Scientist: The target is a biotin-requiring enzyme from Necator americanus, possibly just one domain of it: MEHSEDFNHHNAPMKGMLSTIKVKEGDHVTVGQPLFTVTTMKMETTIKSKMAGTVKSVKHAEGATVEKGDPVVLVDSN

The starting minibinder is: SDFSDDEARRLLSELVDRVLYRMRGRRLPPLSPGVTVRSLRRLVRQYRRDPRRFRRHVAEVTGNGEPDPRAALDEMDEVIDAYENA

Computed backbone of the complex, before any changes:
């Protein structure tokens, strides 16, 4: 597996709808904490934080359509 | 007379977009020129006969999706029903 240098970026894993965003800018998060969910064709994937830190940005609103690789949540490791 | 891979993926992309419109509570847009309820039903029938082809094409169109074929194809039929009943 290719090593990713963007551990603080949490991107959409597939084309779909951002059905739930579970965090807001400024929230403290821990490793494994759910951040957002992408849904398409009754397939749902929850993206969890790779790191402890503070949510720096949320790039899209709930209900937005995203493409694979679109950044959604940025966590700053403080 | 099965659709070619390119034709199937194009029609599948059409359906995937309409599924997303419907999930968002948006009014379904008109089907693209040349796309018909009949062609979409034919596509779904072909995928029901060949679930591995369906999974491969979904992954290509969505970039990483591995849906349950039956559930996904049922949802696609629901979208087609909305056009047929309009």
């Amino acid at each position: 597996m290719e090593h990713s240098e963007d551990f603080n970026h949490h991107n959409a894993p597939m084309k779909g709808m951002l059905s739930t965003i579970k965090v807001k800018e400024g929230d403290h998060v821990t490793v494994g904490q759910p951040l957002f969910t992408v849904t398409t064709m009754k397939m749902e994937t929850t993206i969890k934080s790779k790191m402890a830190g503070t949510v720096k940005s949320v790039k899209h609103a709930e209900g937005a359509t995203v493409e694979k690789g679109d950044p959604v949540v940025l966590v700053d490791s403080n | 007379s099965d659709f070619s891979d390119d034709e199937a993926r194009r029609l599948l992309s059409e359906l995937v977009d309409r599924v997303l419109y419907r999930m968002r509570g948006r009014r379904l847009p008109p089907l693209s020129p040349g796309v018909t309820v009949r062609s979409l039903r034919r596509l779904v029938r072909q995928y029901r006969r060949d679930p591995r082809r369906f999974r491969r094409h979904v992954a290509e169109v969505t970039g990483n999706g591995e849906p349950d074929p039956r559930a996904a194809l049922d949802e696609m039929d629901e979208v087609i029903d909305a056009y047929e009943n309009a």

How does it sit?

Colleague: The structures and binding effects are all computed, not measured, and may be mistaken. Binder V16, V19, V58, P67, A72, E75 and M76 gather around target M41. Along helix 1, binder D17 forms a salt bridge with target K15, L20 lies against target K15 and G16, and M23 and R24 cover target M17. R24 also hydrogen-bonds to target T65 and the backbone of target G63. This design is our first reference.

Scientist: Is V19I/L20V/N64K/M76K a predicted gain, loss or neutral change for binding?

Colleague: A large loss, with no reliable pose to inspect. In the reference, binder V19 and M76 touch target M41, L20 touches target K15 and G16, and N64 touches target K68. The new lysines would put charge beside a methionine and another lysine, which may be costly, but the edits can't be judged separately.

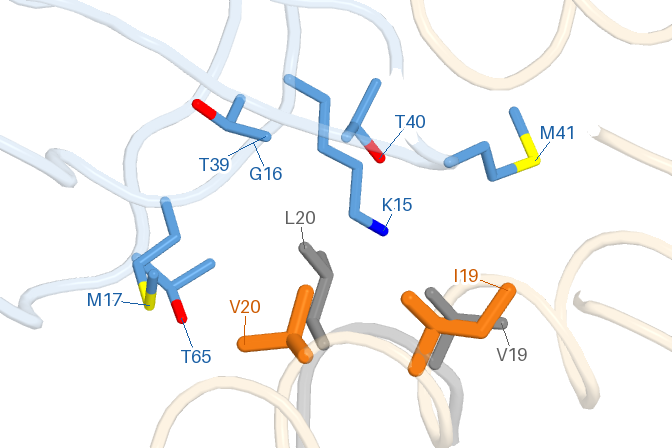
L20V and V19I, overlaid on the earlier pose near target K15, G16 and M41, with old side chains gray, new ones orange and target residues blue. In every panel, a dashed line is a polar contact in that particular model; some don't hold up in repeat predictions, and the text doesn't count them.

Scientist: Tell me whether G63Q is expected to gain or lose affinity.

Colleague: It loses affinity in the prediction, and its placement is uncertain. Binder G63, in the loop after helix 3, hydrogen-bonds through its backbone to target K68. Glycine may allow a turn that glutamine adopts less easily.

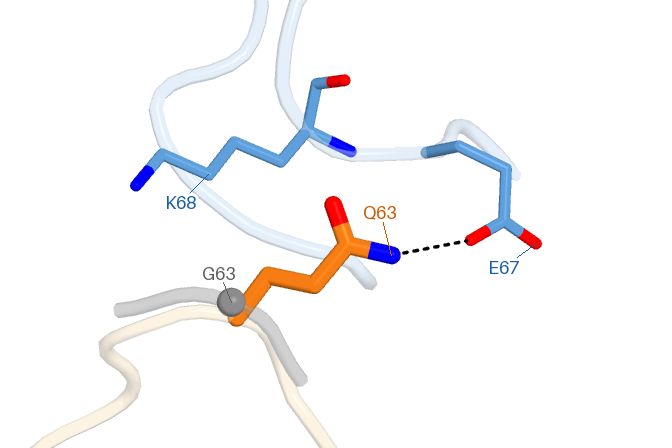
G63Q with target E67 and K68.

Scientist: Could D68P give the binder a tighter modelled hold?

Colleague: Yes, a tighter one. Binder D68, in the same loop, has no lasting target contact, whereas proline rests on target M43. Binder T62, N64 and P69 also pick up target T40, M43 and K42, respectively. Binder N64 leaves target K68, P67 leaves target M43, and E75 loses a hydrogen bond to target K42's backbone. Proline probably helps by stiffening the loop and offering the methionine a nonpolar ring. This becomes the reference.

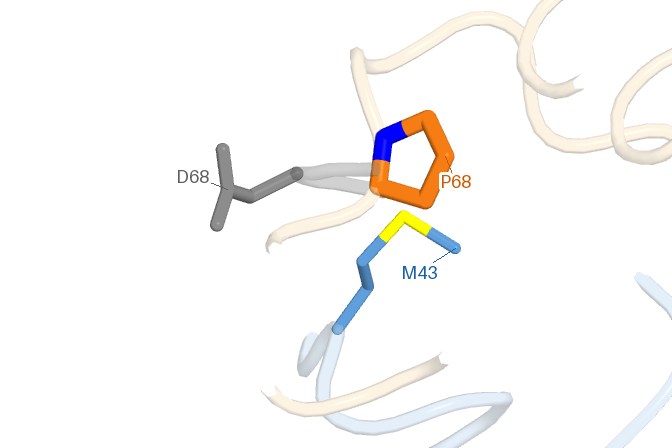
D68P with target M43.

Scientist: Should I prioritize D17E/V58I/T62V/N64F when choosing binders to make?

Colleague: Yes, predicted binding rises. Binder E17 keeps the salt bridge to target K15 and adds packing against it, though it nears the like-charged target E67. In helix 3, I58 reaches target M43, which valine only grazes, and V62 trades target T40 for M14 and K15 while keeping a backbone hydrogen bond to K15. Binder F64 covers target M14 and M43, as asparagine does, and A71 now meets target K42. More nonpolar surface plausibly suits these methionines, though the credit belongs to the set. All four edits carry forward.

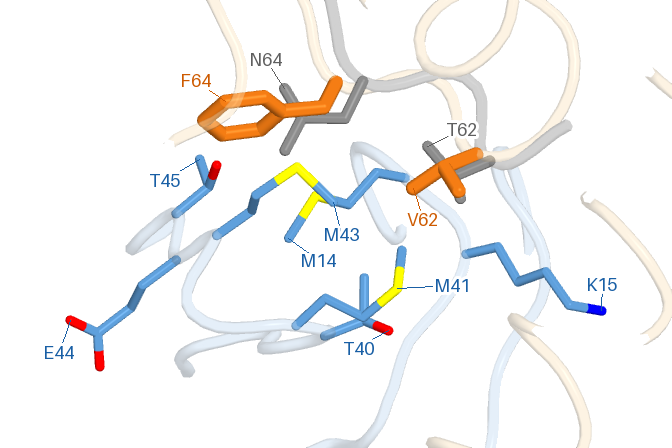
T62V and N64F with target M14, K15, T40 and M43.

Scientist: Would V19A/Q46E/G65E tighten or loosen the predicted grip?

Colleague: Tighten it. Binder A19 still touches target M41, and E65 forms a salt bridge with target K68 where glycine has no steady partner. Position 46, in helix 2, makes no lasting contact either way. Binder L20 gains target T40 and E75 packs against target M41, while V62 stops packing against target K15. The new charge pair or the smaller residue at 19 could be responsible. This is the new reference.

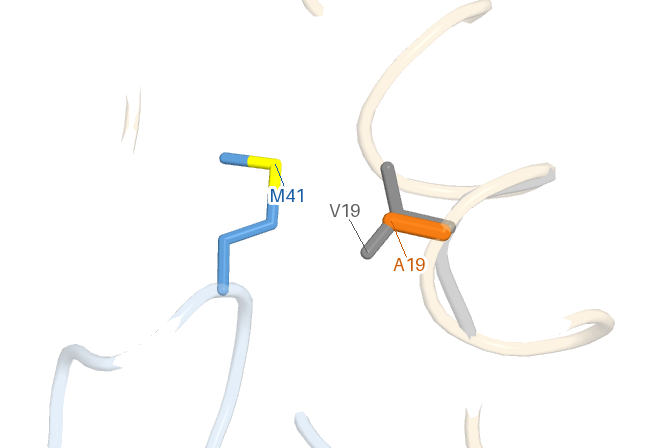
V19A with target M41.

Scientist: How would you label A19V/I58F/A72F for predicted binding?

Colleague: A large loss, without a dependable pose. Binder A19 touches target M41, I58 touches target M43, and A72, in helix 4, brushes both. Every edit adds bulk, so together they may crowd the space these methionines occupy.

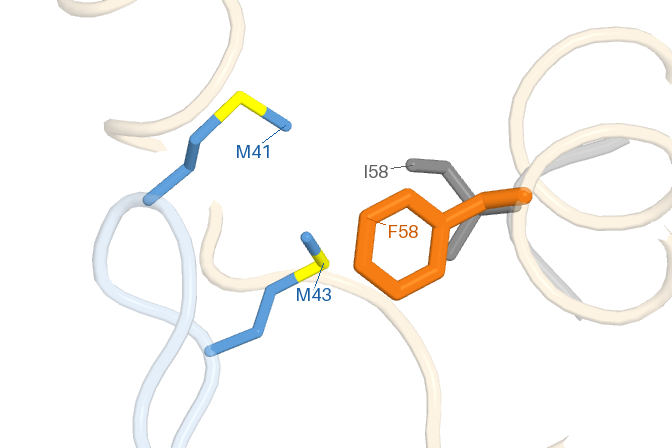
I58F overlaid on the earlier pose, with target M41 and M43.

Scientist: Does E17F gain or lose computed affinity?

Colleague: It loses a great deal, and no pose is convincing. Binder E17 lies along target K15 and pairs with its charge. Phenylalanine removes any repulsion from target E67 but cannot form the salt bridge, which suggests the bridge matters more.

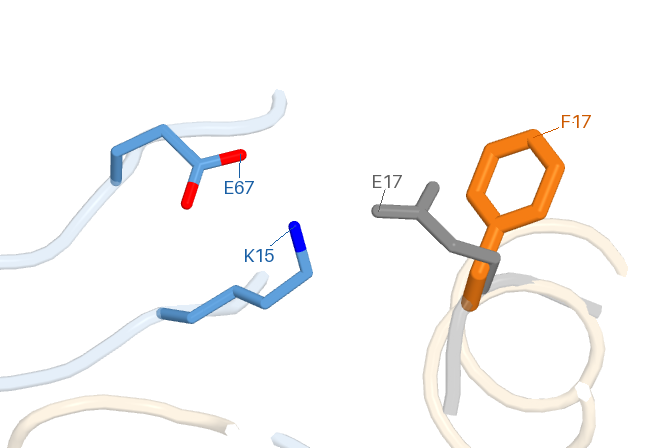
E17F overlaid on the earlier pose, with target K15 and E67.

Scientist: Could V16E/A19D/R24H strengthen the predicted hold?

Colleague: No, it is much looser, despite new polar contacts. Binder E16 keeps valine's packing and adds a salt bridge to target K15 and a hydrogen bond to target T40. D19 bonds to target M41's backbone. However, H24 lacks arginine's bond to target T65, and binder L20 slips off target K15 and T40. Burying carboxylates beside M41 may cost more than the new bonds repay.

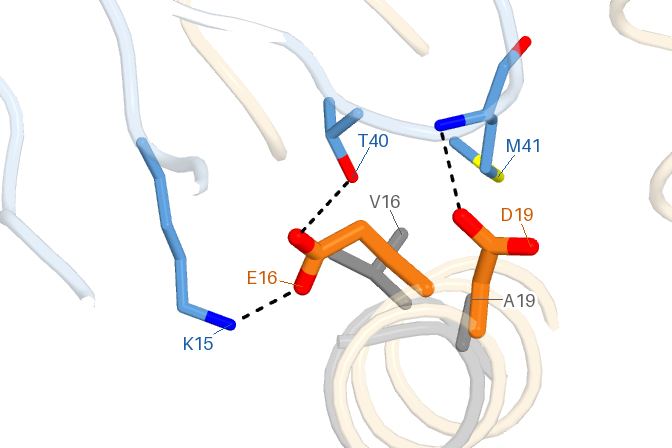
V16E and A19D with target K15, T40 and M41.

Scientist: Does V61R deserve priority?

Colleague: No, predicted binding falls sharply, and the binder has no clear placement. Binder V61, in helix 3, only skims target K15, so lost contacts explain little. Arginine might repel that lysine or disturb the binder's own packing.

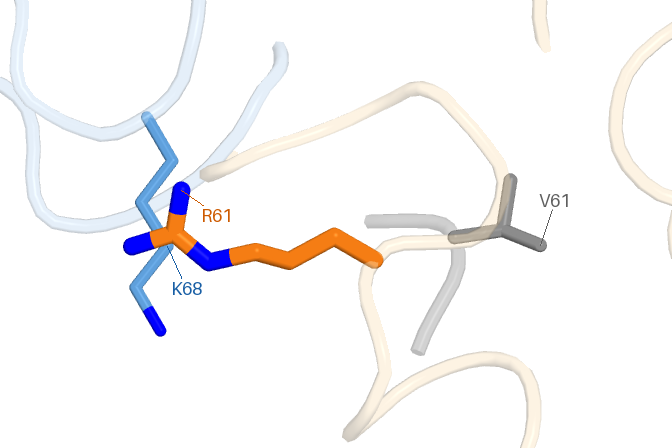
V61R overlaid on the earlier pose, with target K68.

Scientist: Would V62T tighten or loosen the modelled grip?

Colleague: Loosen it. Binder T62 retains the backbone hydrogen bond to target K15 but loses valine's contact with target M14. The two side chains are similar in shape, so exchanging a methyl for a hydroxyl points to a preference for nonpolar surface here.

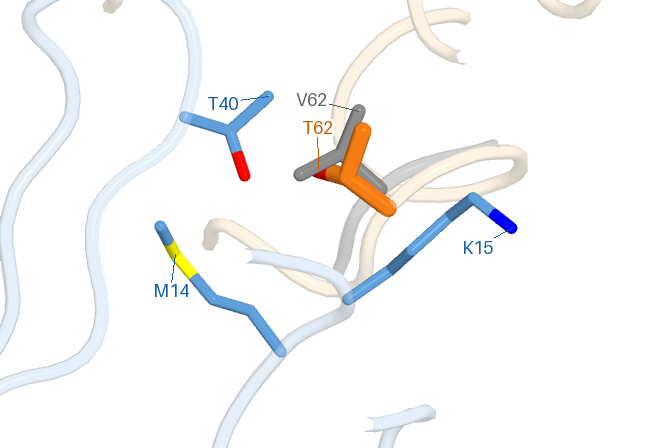
V62T with target M14, K15 and T40.

Scientist: Is E17Q/M23L/V62L/F64L a computed gain, loss or neutral change?

Colleague: A large loss, leaving no trustworthy pose. Glutamine removes the charge that binder E17 offers target K15. The leucines reshape binder M23's contact with target M17, T39 and T40, V62's with target M14, and F64's with target M14 and M43. Either charge or fit could be at fault.

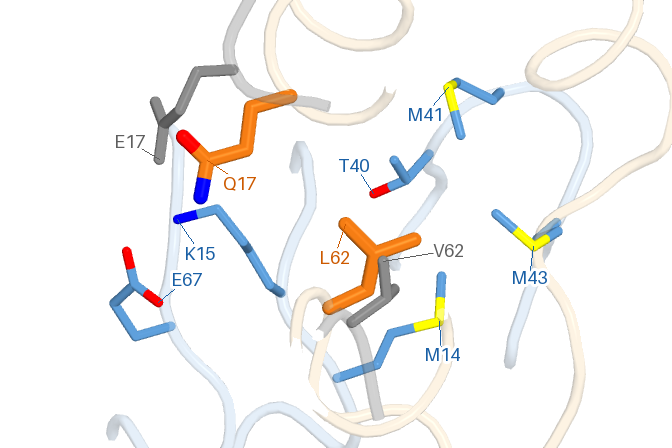
E17Q and V62L overlaid on the earlier pose, with target M14, K15 and E67.

Scientist: Tell me which way L20Q/M23E/R24N/V62D moves predicted affinity.

Colleague: Far down, and the pose is unresolved. Binder L20, M23 and V62 provide nonpolar cover across target M14 to M17, and all become polar or charged. Asparagine at 24 is also probably too short to reproduce arginine's bonds to target G63 and T65.

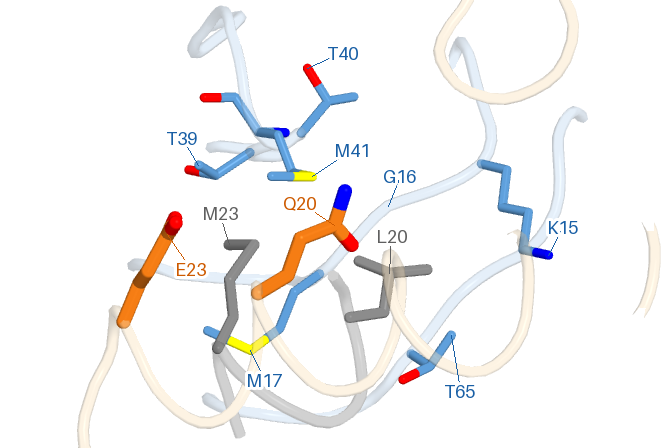
L20Q and M23E with target K15, G16, M17, T39 and T40.

Scientist: Could A19V/I58T/P69I/E75Q give a firmer hold in the predictions?

Colleague: No, a much weaker one. Binder V19 still meets target M41, but T58 gives up target M43 and only grazes M41, and I69 loses proline's contacts with target K42 and M43. Binder Q75 has a hydrogen bond to target K42's backbone in place of the salt bridge. Binder P68 settles against target M43, while E65's bridge to target K68 disappears. Losing both packing and charge pairs could explain the drop.

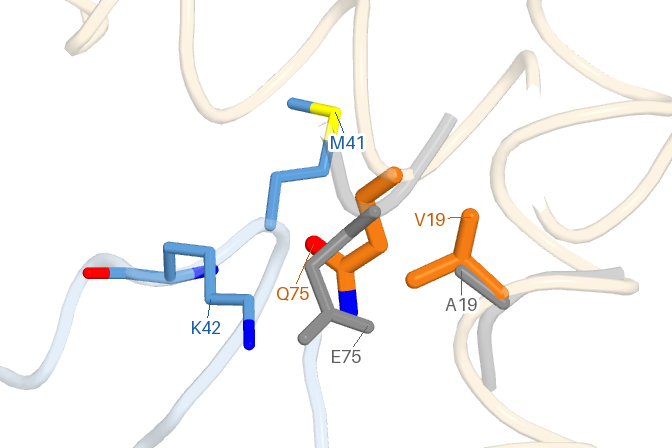
E75Q and A19V with target M41 and K42.

Scientist: Should A72V be a priority?

Colleague: No, expected binding drops steeply, with no credible pose. Binder A72 makes only glancing contact with target M41 and M43, yet that needn't mean there is room to fill. A branched side chain may crowd the site or strain helix 4, which would also fit the earlier trial containing A72F.

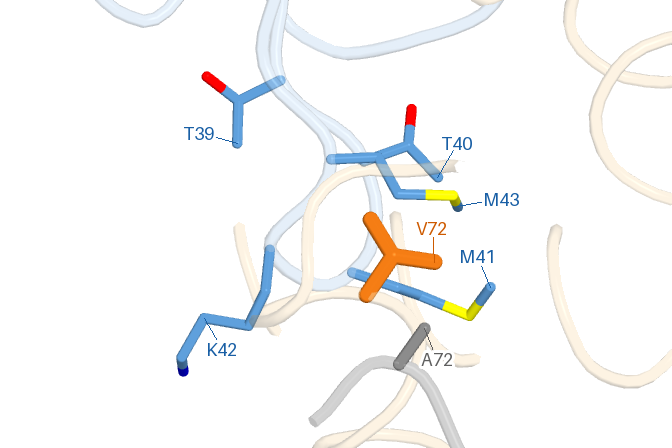
A72V overlaid on the earlier pose, with target M41, K42 and M43.

Scientist: Would L20F/F64A/E75Q tighten or loosen the computed grip?

Colleague: Loosen it greatly, and the docking is unclear. Binder 20 grows bulkier against target K15, G16 and T40, binder 64 loses the ring covering target M14 and M43, and binder 75 loses its charge opposite target K42. Any of these might contribute.

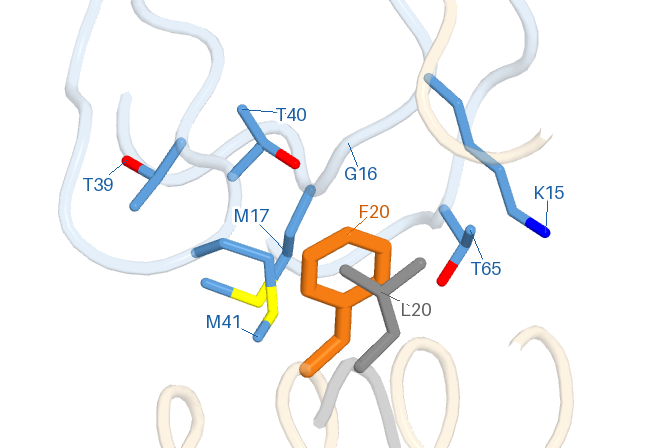
L20F with target K15, G16 and T40.

Scientist: Label F64I/P68Y/E75D as a predicted gain, loss or neutral change.

Colleague: A large loss. Binder I64 still touches target M14 and M43, and D75 keeps the bridge to target K42. Where proline just brushes target M43, Y68 packs against T40, M41 and M43 and bonds to the backbones of the first two. Binder A72 gains target M41, but I58 leaves target M43 and E65 loses target K68. Tyrosine may be rearranging the loop at its neighbours' expense, though that isn't isolated.

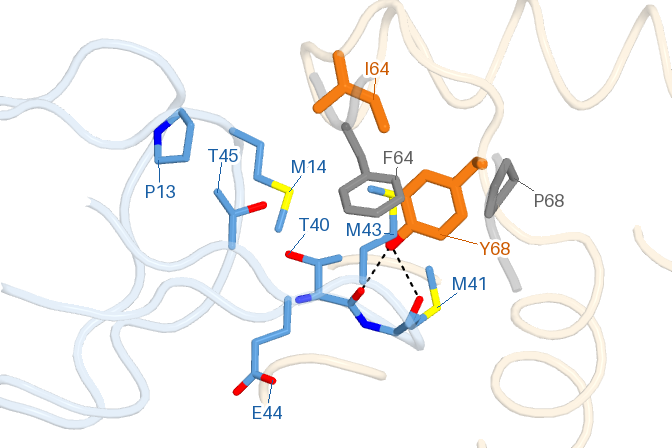
F64I and P68Y with target M14, T40, M41 and M43.

Scientist: Does E75D alone gain or lose predicted affinity?

Colleague: Neither; it stays about the same. The shorter binder D75 stops packing against target K42 but keeps the salt bridge and its contact with target M41. Charge seems to matter more than length here, so the previous loss probably involves F64I or P68Y. The reference keeps E75.

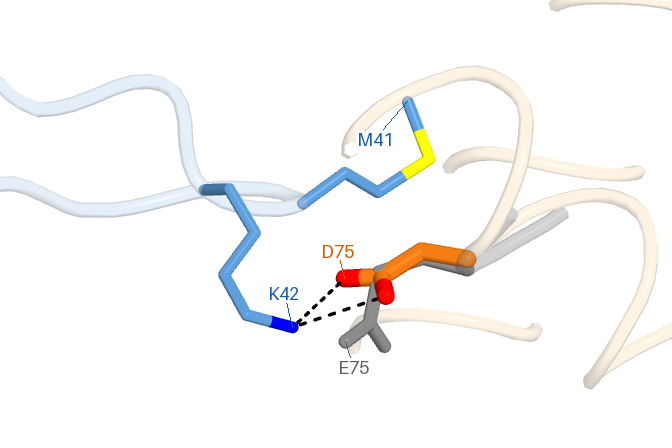
E75D with target M41 and K42.

Scientist: Which design comes out best overall?

Colleague: The one carrying D17E/V19A/Q46E/V58I/T62V/N64F/G65E/D68P. Its modelled interface is confident, and it is predicted to bind far better than the start: SDFSDDEARRLLSELVERALYRMRGRRLPPLSPGVTVRSLRRLVREYRRDPRRFRRHIAEVVGFEEPPPRAALDEMDEVIDAYENA

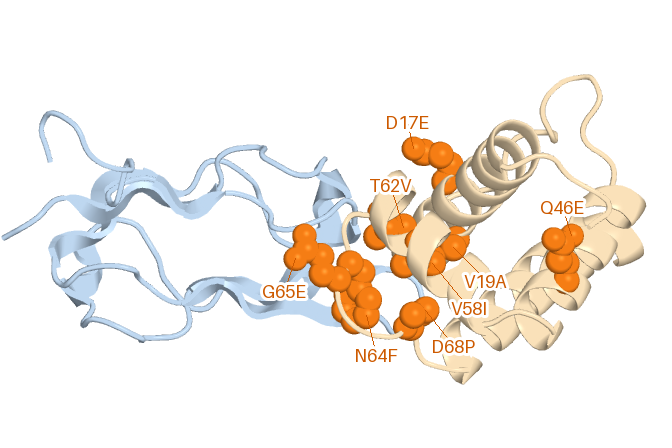
The final complex, with the target pale blue, the binder pale orange and side chains that differ from the start as orange spheres.

Scientist: What does this target want from a binder?

Colleague: The predictions favor closely fitted nonpolar cover for its methionines. Binder V16, A19 and M76 surround target M41; I58, F64 and P69 meet target M43; V62 and F64 cover target M14; and L20 and M23 span target K15 to M17. Binder R24 adds hydrogen bonds to target G63 and T65. Acidic residues at binder 17, 65 and 75 pair with target K15, K68 and K42, and either acid serves at 75.

Single edits give the clearest guidance, favoring an acid at binder 17, valines at 61 and 62, glycine at 63, proline at 68 and alanine at 72. The grouped edits argue, less specifically, against removing the charge pairs, putting charges into the nonpolar patches, or adding bulk around target M41 and M43, even when that creates new contacts.